Substitutions in a minibinder against AdcC

The binder covers a long stretch of AdcC, a putative ATP-binding protein of a bacterial zinc transport system. This surface runs from a patch of aromatic and aliphatic side chains, bordered by charged ones, to a glycine-rich loop. Every structure and outcome here is a computed prediction, untested by experiment.

Target sequence: MSLIKIENASLGYEGKTVVNDISVDIKEKDYICIVGENGSGKTTLMKALLGLLKPLSGSITYGDGLRQNEIGYLPQSSDIQRDFPASVSEVVLSGCLNKKHTFFYSKEQKKTAAENMKLTGIYDLRKKCFRELSGGQRQRVMLARALCATHKLLILDEPVTGLDPMAMADMYALIKKLNESGITIIMVSHDVNSAVSNASKILHLAKNWYFYGTAHQYLHSDAGKRFILSDCPCDECQHRVHGGAKNV

Starting binder sequence: MSPEERRLAAELAAARAEVERLKEQLRRARATGDDSRRNRAFQKQLRMQMLVGQIMIEILQLLLAPDDQ

Predicted complex (target, then binder):
């Protein structure tokens, strides 16, 4: 069932088109990774999906049972987040705020927050100060906060950037588990290789084209072959002039 | 900078300043060593206001972000 349908949408600002004529059908339970170089439109598309940017032309339609305010958002990590002077439970509960902030959360909101802390594996940390946590623990808390908005759709902005390899692997495993439980995931990432390893579908944005399809289709597409081959991260490839002269 | 970008930047600066003001108030309240119910309630109110301010900062940062950031 279609959760979000993007039909011939052009996205941008004040007459400047950043994403041109994109059509994408996002279905319930999809795990989509949006990749592309800086300036390709990832942030602009994310703003549009969150309802913060109206398309210049075309349409974005939300399926039955999804409202724009029912989208969980995990923002990119920042030093400001690391400095929250609040307990883990207070940070998670702040994800339940919608119309007005109050000193009192409902019994239902507290129950939802507790369930989300259990889902993300940080319930035992609920009374600890957020700033005392490791980077991986903090990201799990922020994911629990995002889950307080909805269990239908999460938009995750670079959720593993800055984590050590083990914490990164643990976070990918958690996101996959949430997806397998029925939550639709849209992840924005700079790392094409990790996206292919973890996501079911790839949306690759570029200046003049895009690709949307399964990770398998992506690997066998012109886009996948180009970017996987051309972006080898090894020291040898990074120290040489690019091109087909490198030994494979 | 467009007028809308200027307005959003001013809102972001104001939101950041308010969070910093609240952090200072919280630090002072904690430094008193006052463990009364009133001071604990005051500290909780400050933390809640800060978390609301942080969410506002997150949204404003996203709205101001160019696509290459």
């Amino acid at each position: 069932m279609s959760l979000i349908k993007i039909e011939n949408a052009s996205l941008g600002y004040e007459g400047k088109t950043v994403v041109n004529d994109i059509s994408v059908d996002i279905k319930e339970k999809d795990y989509i990774c949006i990749v592309g170089e800086n300036g390709s439109g990832k942030t602009t598309l994310m703003k549009a999906l969150l309802g913060l940017l109206k398309p210049l032309s075309g349409s974005i339609t939300y399926g039955d049972g999804l409202r724009q305010n029912e989208i969980g958002y995990l923002p990119q990590s920042s030093d400001i987040q690391r400095d929250f002077p609040a307990s883990v439970s207070e940070v998670v509960l702040s994800g339940c705020l919608n119309k007005k902030h109050t000193f009192f959360y409902s019994k239902e909101q507290k129950k939802t927050a507790a369930e989300n802390m259990k889902l993300t594996g940080i319930y035992d940390l609920r009374k600890k100060c957020f700033r005392e946590l490791s980077g991986g623990q903090r990201q799990r808390v922020m994911l629990a906060r995002a889950l307080c908005a909805t269990h239908k759709l999460l938009i995750l902005d670079e959720p593993v950037t800055g984590l050590d390899p083990m914490a990164m692997a643990d976070m990918y495993a958690l996101i996959k588990k949430l997806n397998e439980s029925g939550i639709t995931i849209i992840m924005v990432s700079h790392d094409v290789n990790s996206a292919v390893s973890n996501a079911s579908k790839i949306l690759h944005l570029a200046k003049n084209w895009y690709f949307y399809g399964t990770a398998h289709q992506y690997l066998h597409s012109d886009a996948g072959k180009r970017f996987i081959l051309s972006d080898c991260p090894c020291d040898e490839c990074q120290h040489r002039v690019h091109g087909g002269a490198k030994n494979v | 900078m467009s007028p809308e970008e200027r307005r959003l930047a001013a809102e972001l600066a104001a939101a950041r300043a308010e969070v910093e003001r609240l952090k200072e108030q919280l630090r002072r309240a904690r430094a008193t060593g006052d463990d009364s119910r009133r001071n604990r309630a005051f500290q909780k109110q400050l933390r809640m206001q800060m978390l609301v301010g942080q969410i506002m900062i997150e949204i404003l940062q996203l709205l101001l972000a160019p696509d290459d950031q």

The 69-residue binder lays its second helix along the target, with its first helix near target D83 and P85 and its tail at the glycine-rich loop. Each design is compared with the baseline, the best design so far, beginning with the starting sequence. Substitutions always refer to the binder and carry forward only when the baseline changes.

What does P66N+D67A do in the tail? The pair is predicted to impair binding severely, leaving no reliable placement on the target. In the baseline, binder P66 only grazes target T43, whereas binder D67 hydrogen bonds to the target backbone from S40 through T44. Such a cradle of amides suits a carboxylate, so losing D67 is the likelier cause, although this design cannot separate the two.

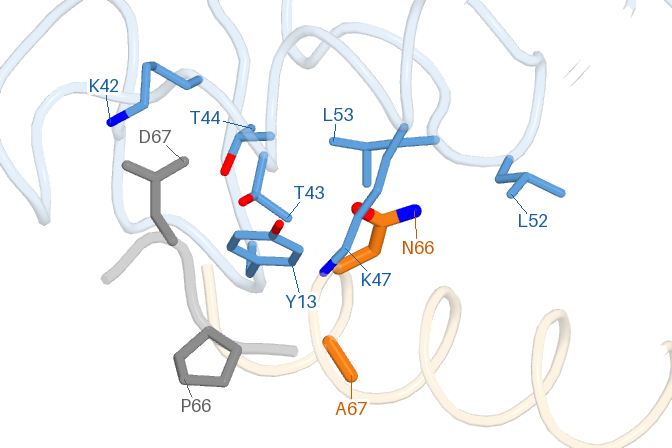
P66N+D67A on the baseline's pose near target K42, T43 and T44, with old side chains gray, new ones orange and target residues blue. These views use one predicted model apiece and draw its polar contacts as dashes; the discussion ignores those that don't recur across predictions.

How does Q45W fare in the second helix? It is predicted to impair binding greatly. The original glutamine rests against target F103, but with tryptophan no dependable complex emerges. The large ring may not fit, even beside an aromatic partner.

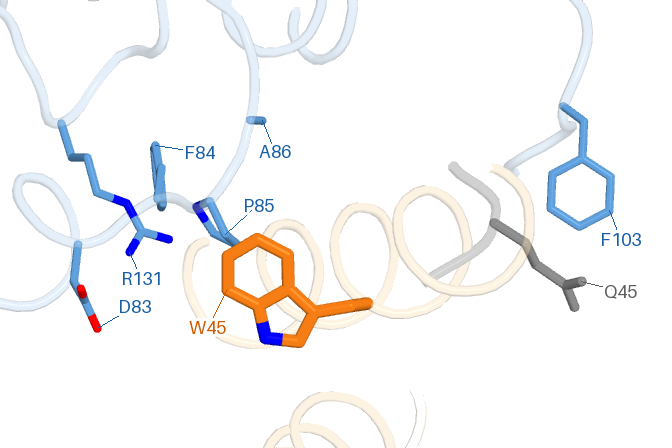
Q45W on the baseline's pose, with target F84, P85 and F103.

What about Q45L at the same position? This too is predicted to impair binding sharply, and the binder's placement becomes uncertain. Leucine is close to glutamine in size, so bulk beside target F103 cannot explain both results. The polar amide may be what matters.

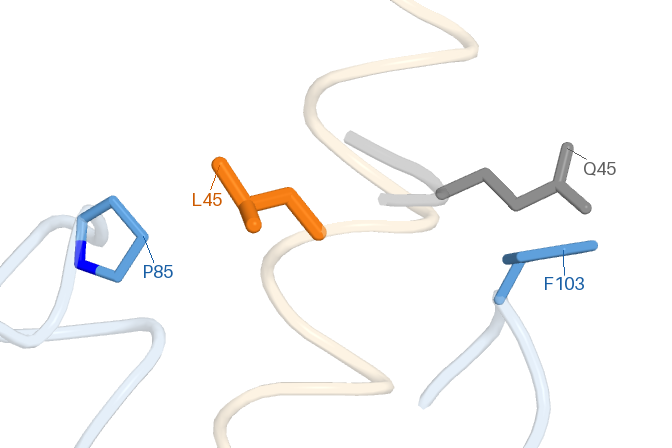
Q45L on the baseline's pose, with target P85 and F103.

What happens with Q45L+M48Q? Together they are predicted to impair binding heavily. The baseline's Q45 and M48 lie against target F103 and Y105 respectively, while the variant has no trustworthy pose. Since Q45L alone does similar damage, the effect of M48Q is hidden.

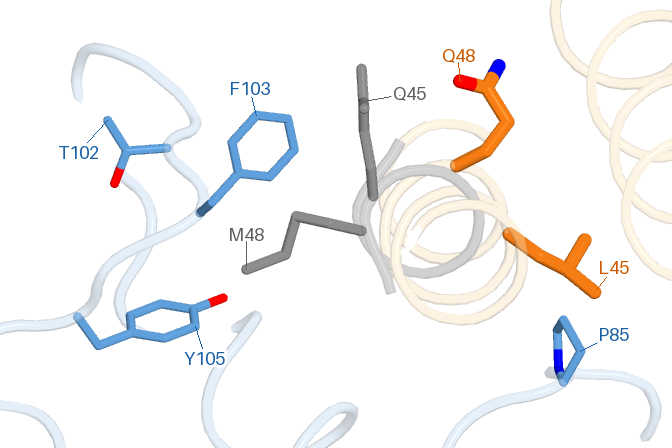
Q45L+M48Q on the baseline's pose, with target T102, F103 and Y105.

How does V52H, midway along the second helix, compare? Histidine is predicted to impair binding. Where valine only brushes target L97, histidine packs against it and hydrogen bonds to target R145. However, the binder shifts, and despite other new contacts its first helix loses a salt bridge to target D83 and packing on target P85. Those losses may outweigh the gains.

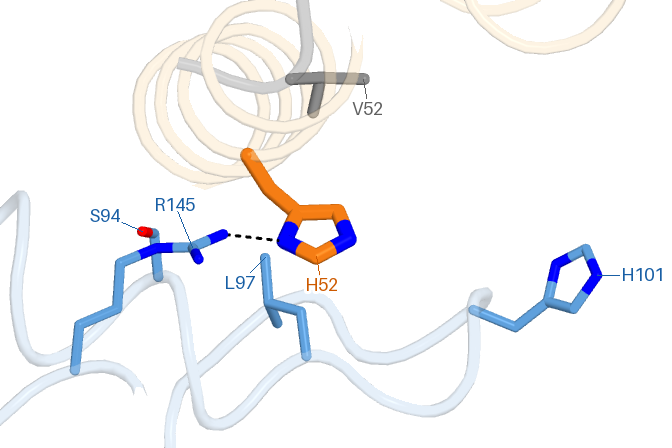
V52H beside target S94, L97 and R145.

What is the effect of L51R? It is predicted to impair binding drastically, with no convincing bound arrangement. The leucine sits among target F84, A86, E90, V91 and S94. A long, charged arginine is probably hard to bury in this largely nonpolar site, even with a glutamate nearby.

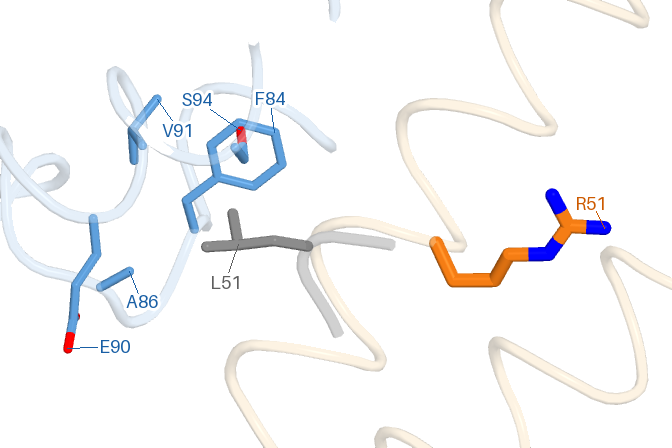
L51R on the baseline's pose, with target F84, A86, E90, V91 and S94.

Where does R47A+M50R leave the design? The combination is predicted to impair binding greatly, and no reliable pose remains. In the baseline, binder R47 touches target A86 and forms a salt bridge with target E90, while binder M50 covers target P85. Removing the charge pair, putting a charge against the proline, or both could be responsible.

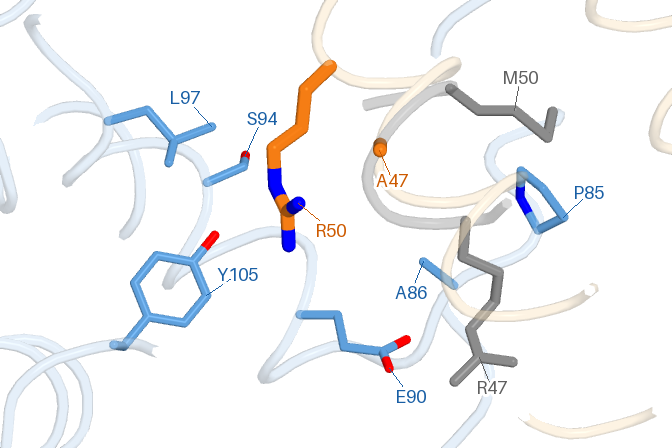
R47A+M50R on the baseline's pose, with target P85, A86 and E90.

What follows from E58S, further along the second helix? Serine is predicted to impair binding. Glutamate reaches target P75, hydrogen bonds to target Q81 and pairs with target R145, whereas serine contacts only target D79. A short, neutral side chain cannot replace the salt bridge, which plausibly explains the decline.

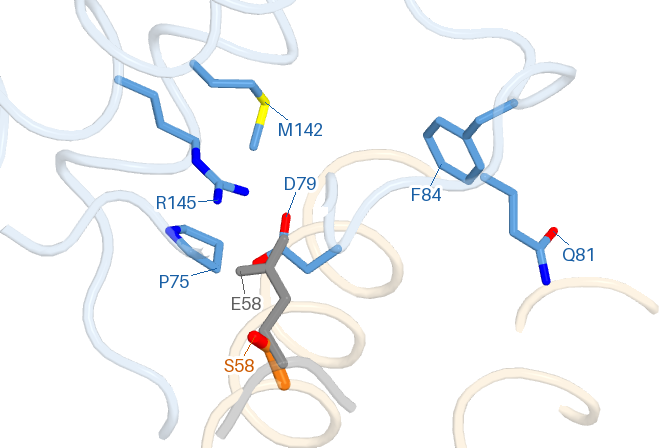
E58S with target P75, D79, Q81 and R145.

How does A41V+L63K turn out? It is predicted to impair binding severely, leaving the complex poorly defined. Binder A41 has no consistent target contact, while binder L63 lies against target L52 and makes a backbone hydrogen bond to target K47. Lysine could weaken that packing and repel K47, though a contribution from A41V cannot be excluded.

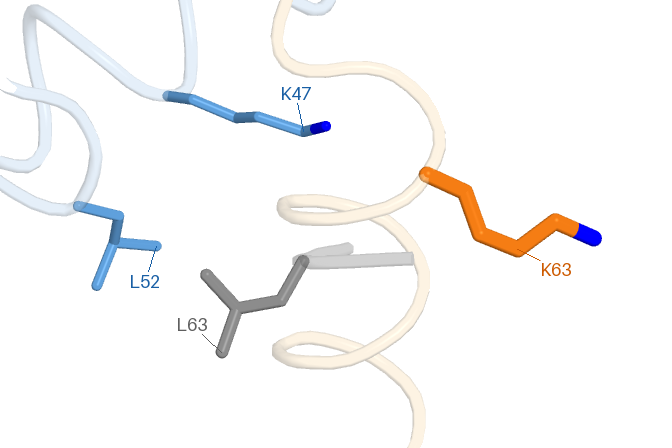
L63K on the baseline's pose, with target K47 and L52.

What does L51A+D68L do? This pair is predicted to improve binding, and it becomes the baseline. Alanine keeps only target F84 from the leucine's broad set of partners, and binder M50 now reaches F84 as well. In the tail, D68 packs against target N38, while L68 merely skims target N38 and G39. A smaller residue at 51 may let the helix settle more comfortably, but some contacts elsewhere disappear, and neither substitution is tested alone.

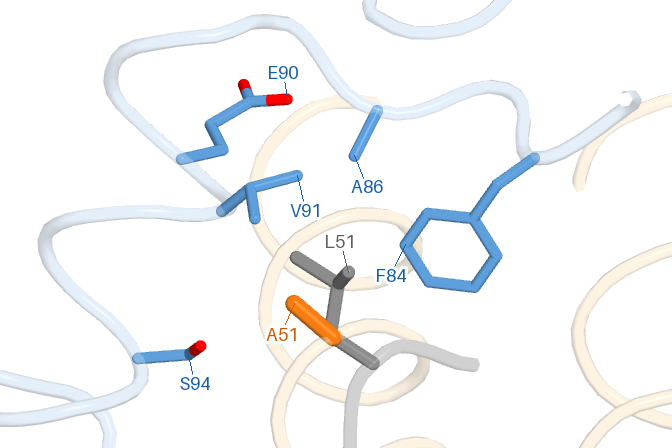
L51A with target F84, A86, E90, V91 and S94.

How does R47M fare on this baseline? It is predicted to impair binding. Methionine preserves the arginine's packing against target A86 and E90 but cannot form its salt bridge with E90. This suggests that the positive charge matters beyond the side chain's length.

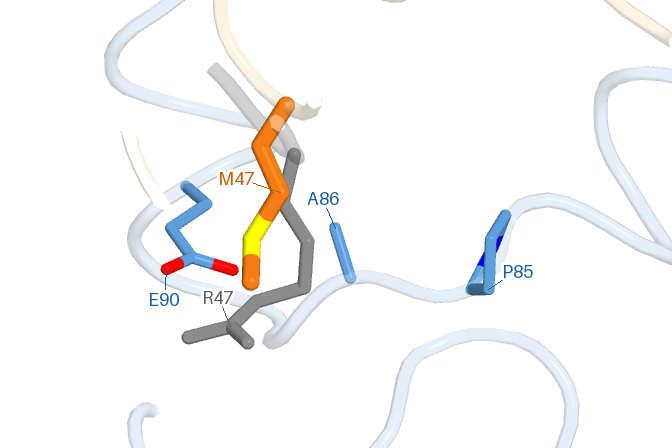
R47M beside target P85, A86 and E90.

What comes of M48Q+Q61A? The two are predicted to impair binding greatly. Binder M48 spans target F103 and Y105, whereas glutamine retains only Y105, and the binder moves on the surface. Position 61 makes no lasting contact in either design. Poorer packing against the aromatic pair is a reasonable explanation, although Q61A may share the blame.

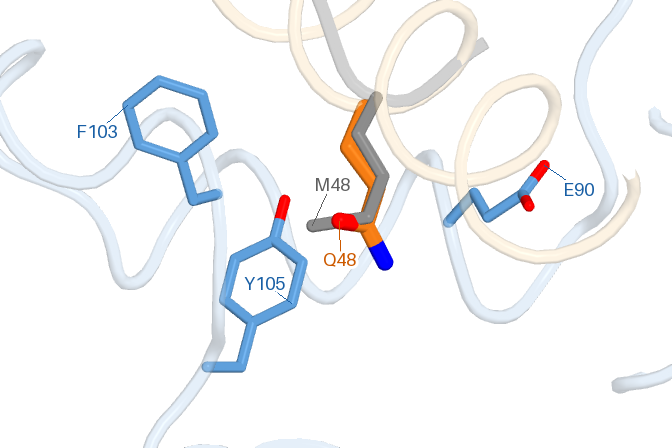
M48Q with target E90, F103 and Y105.

What does D67A do by itself? Alone, it is predicted to impair binding. In this baseline, the aspartate packs against target V18 and hydrogen bonds to target T44, while alanine makes only glancing contact with target Y13, V18 and T44. The result supports a role for D67 as the tail's polar anchor.

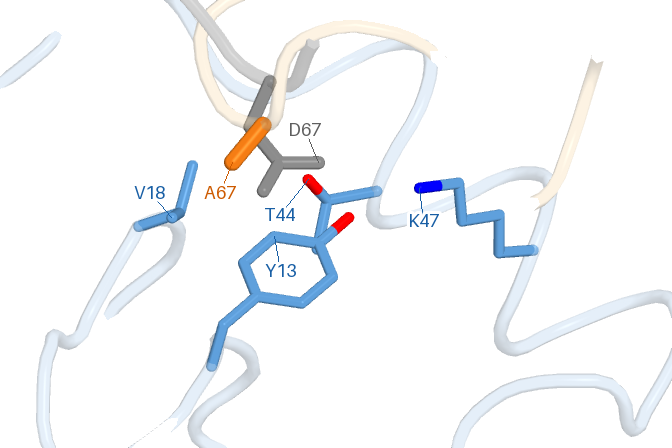
D67A near target Y13, V18 and T44.

And L63Y, at the end of the second helix? Tyrosine is predicted to impair binding sharply. Like leucine, it contacts target L52 and makes a backbone hydrogen bond to target K47. Farther away, binder M48 loses target F103, but the local contacts do not explain so large a drop.

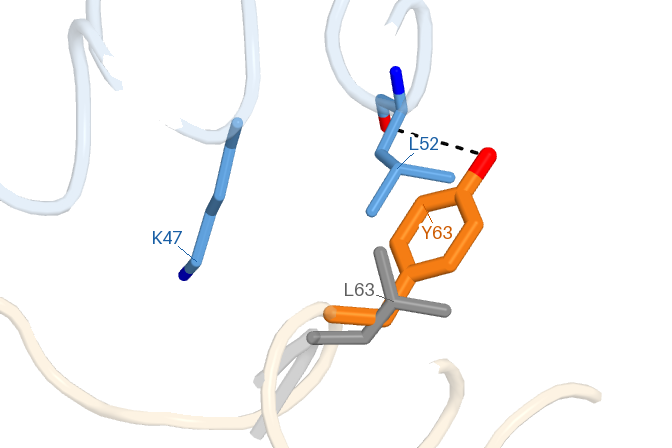
L63Y beside target K47 and L52.

What results from T32S+Q45L, with a substitution in each helix? This design is predicted to impair binding heavily and cannot be placed with confidence. Binder T32 has no regular target partner, while binder Q45 still meets target F103. The earlier result for Q45L alone makes it the main suspect.

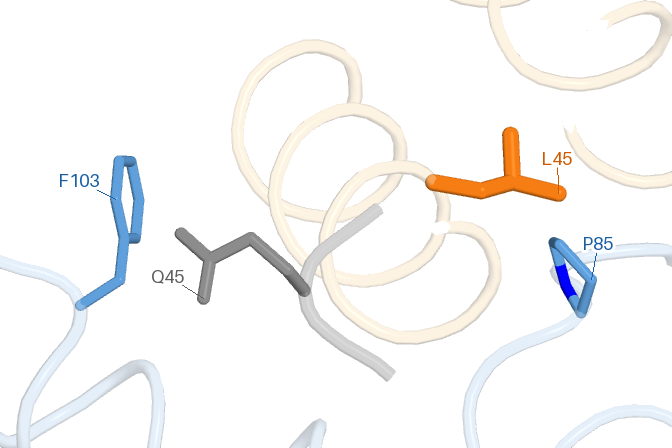
Q45L laid onto the baseline's pose near target P85 and F103.

How does Q45L+Q49M compare? It is also predicted to impair binding severely. Both glutamines lie against target F103 in the baseline, and making both hydrophobic gives no credible pose. Q49M fails to rescue Q45L, but its own effect remains unknown.

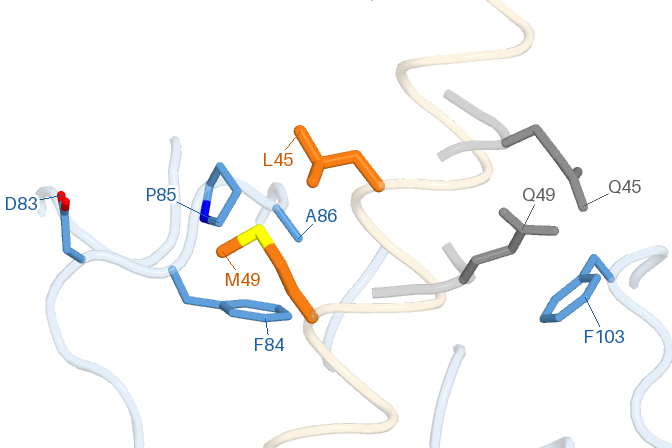
Q45L+Q49M on the baseline's pose, with target F84, P85 and F103.

What is the effect of F42R in the second helix? Arginine is predicted to improve binding, so it joins L51A+D68L in the baseline. Neither side chain touches the target consistently. Elsewhere, binder L68 gains packing against target K16 and V18, while binder V52 and I59 lose target L97 and Y73 respectively. An exposed position may suit a charged residue better, but the contacts offer no clear explanation.

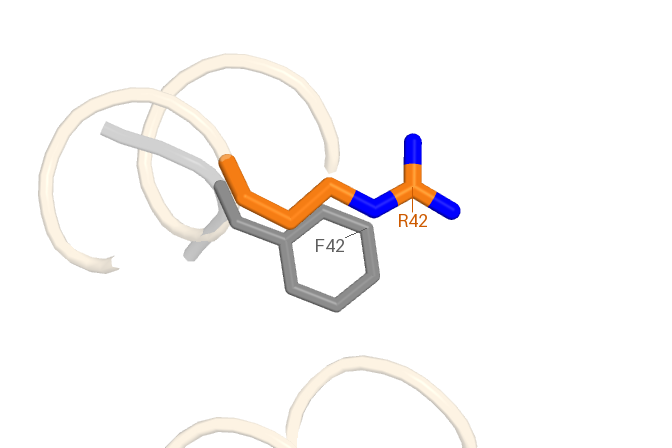
F42R, with no target residue close enough to be drawn.

What happens with K23W+L68D? The pair is predicted to improve binding and is carried forward. On the first helix, K23 now hardly reaches target D83, whereas tryptophan spreads across target Q81, D83, F84 and P85. Binder R16 gains a salt bridge to target D79, although binder A51 and Q54 lose target F84. Restoring D68 exchanges packing on target K16 and V18 for faint contact with target N38 and G39. The broad indole ring is a plausible source of the gain, but its effect is not isolated.

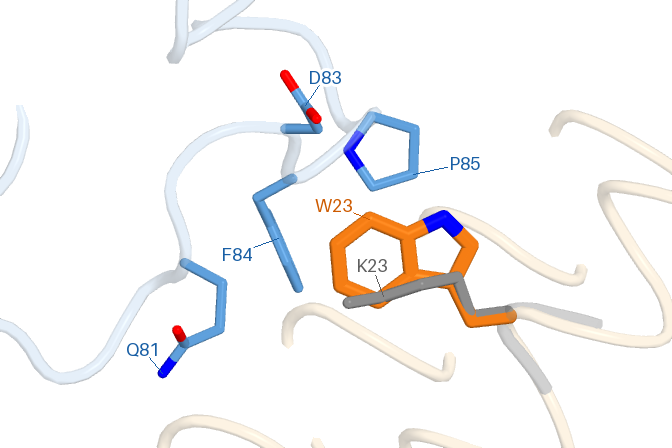
K23W with target Q81, D83, F84 and P85.

This last design is the best overall. It differs from the start by K23W+F42R+L51A, which together are predicted to improve binding greatly, and its interface is modelled with confidence.

Final binder sequence: MSPEERRLAAELAAARAEVERLWEQLRRARATGDDSRRNRARQKQLRMQMAVGQIMIEILQLLLAPDDQ

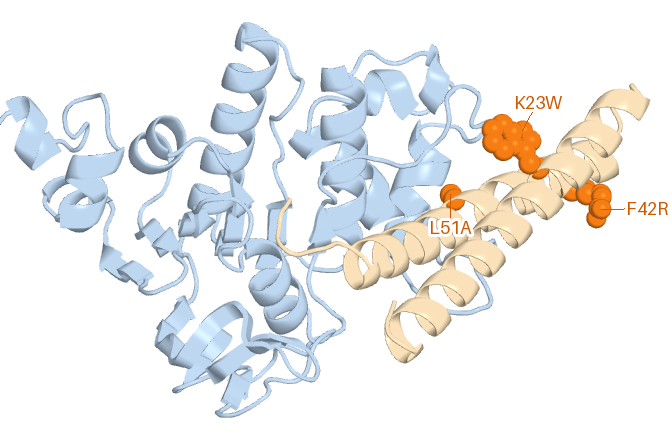
The whole final complex, with the target pale blue, the binder pale orange and side chains that differ from the start as orange spheres.

The predictions favor a binder that covers the target's nonpolar side chains and pairs with the charges around them. In the best design, binder W23 and M50 cover target F84 and P85, binder M48 spans target F103 and Y105, and an aliphatic binder L63 meets target L52. The preferred charges are a positive one at binder position 47 for target E90, a carboxylate at 58 for target R145, and an aspartate at 67 for the glycine-rich loop. Glutamine is favored at binder position 45 and arginine at 42, away from the interface, while a small alanine suffices at 51.

The predictions argue against leucine or tryptophan at binder position 45, arginine at 51, histidine at 52, tyrosine at 63, and removing the charge at 47, 58 or 67. Glutamine at 48, arginine at 50 and lysine at 63 also look unfavorable, though each appears only alongside another substitution.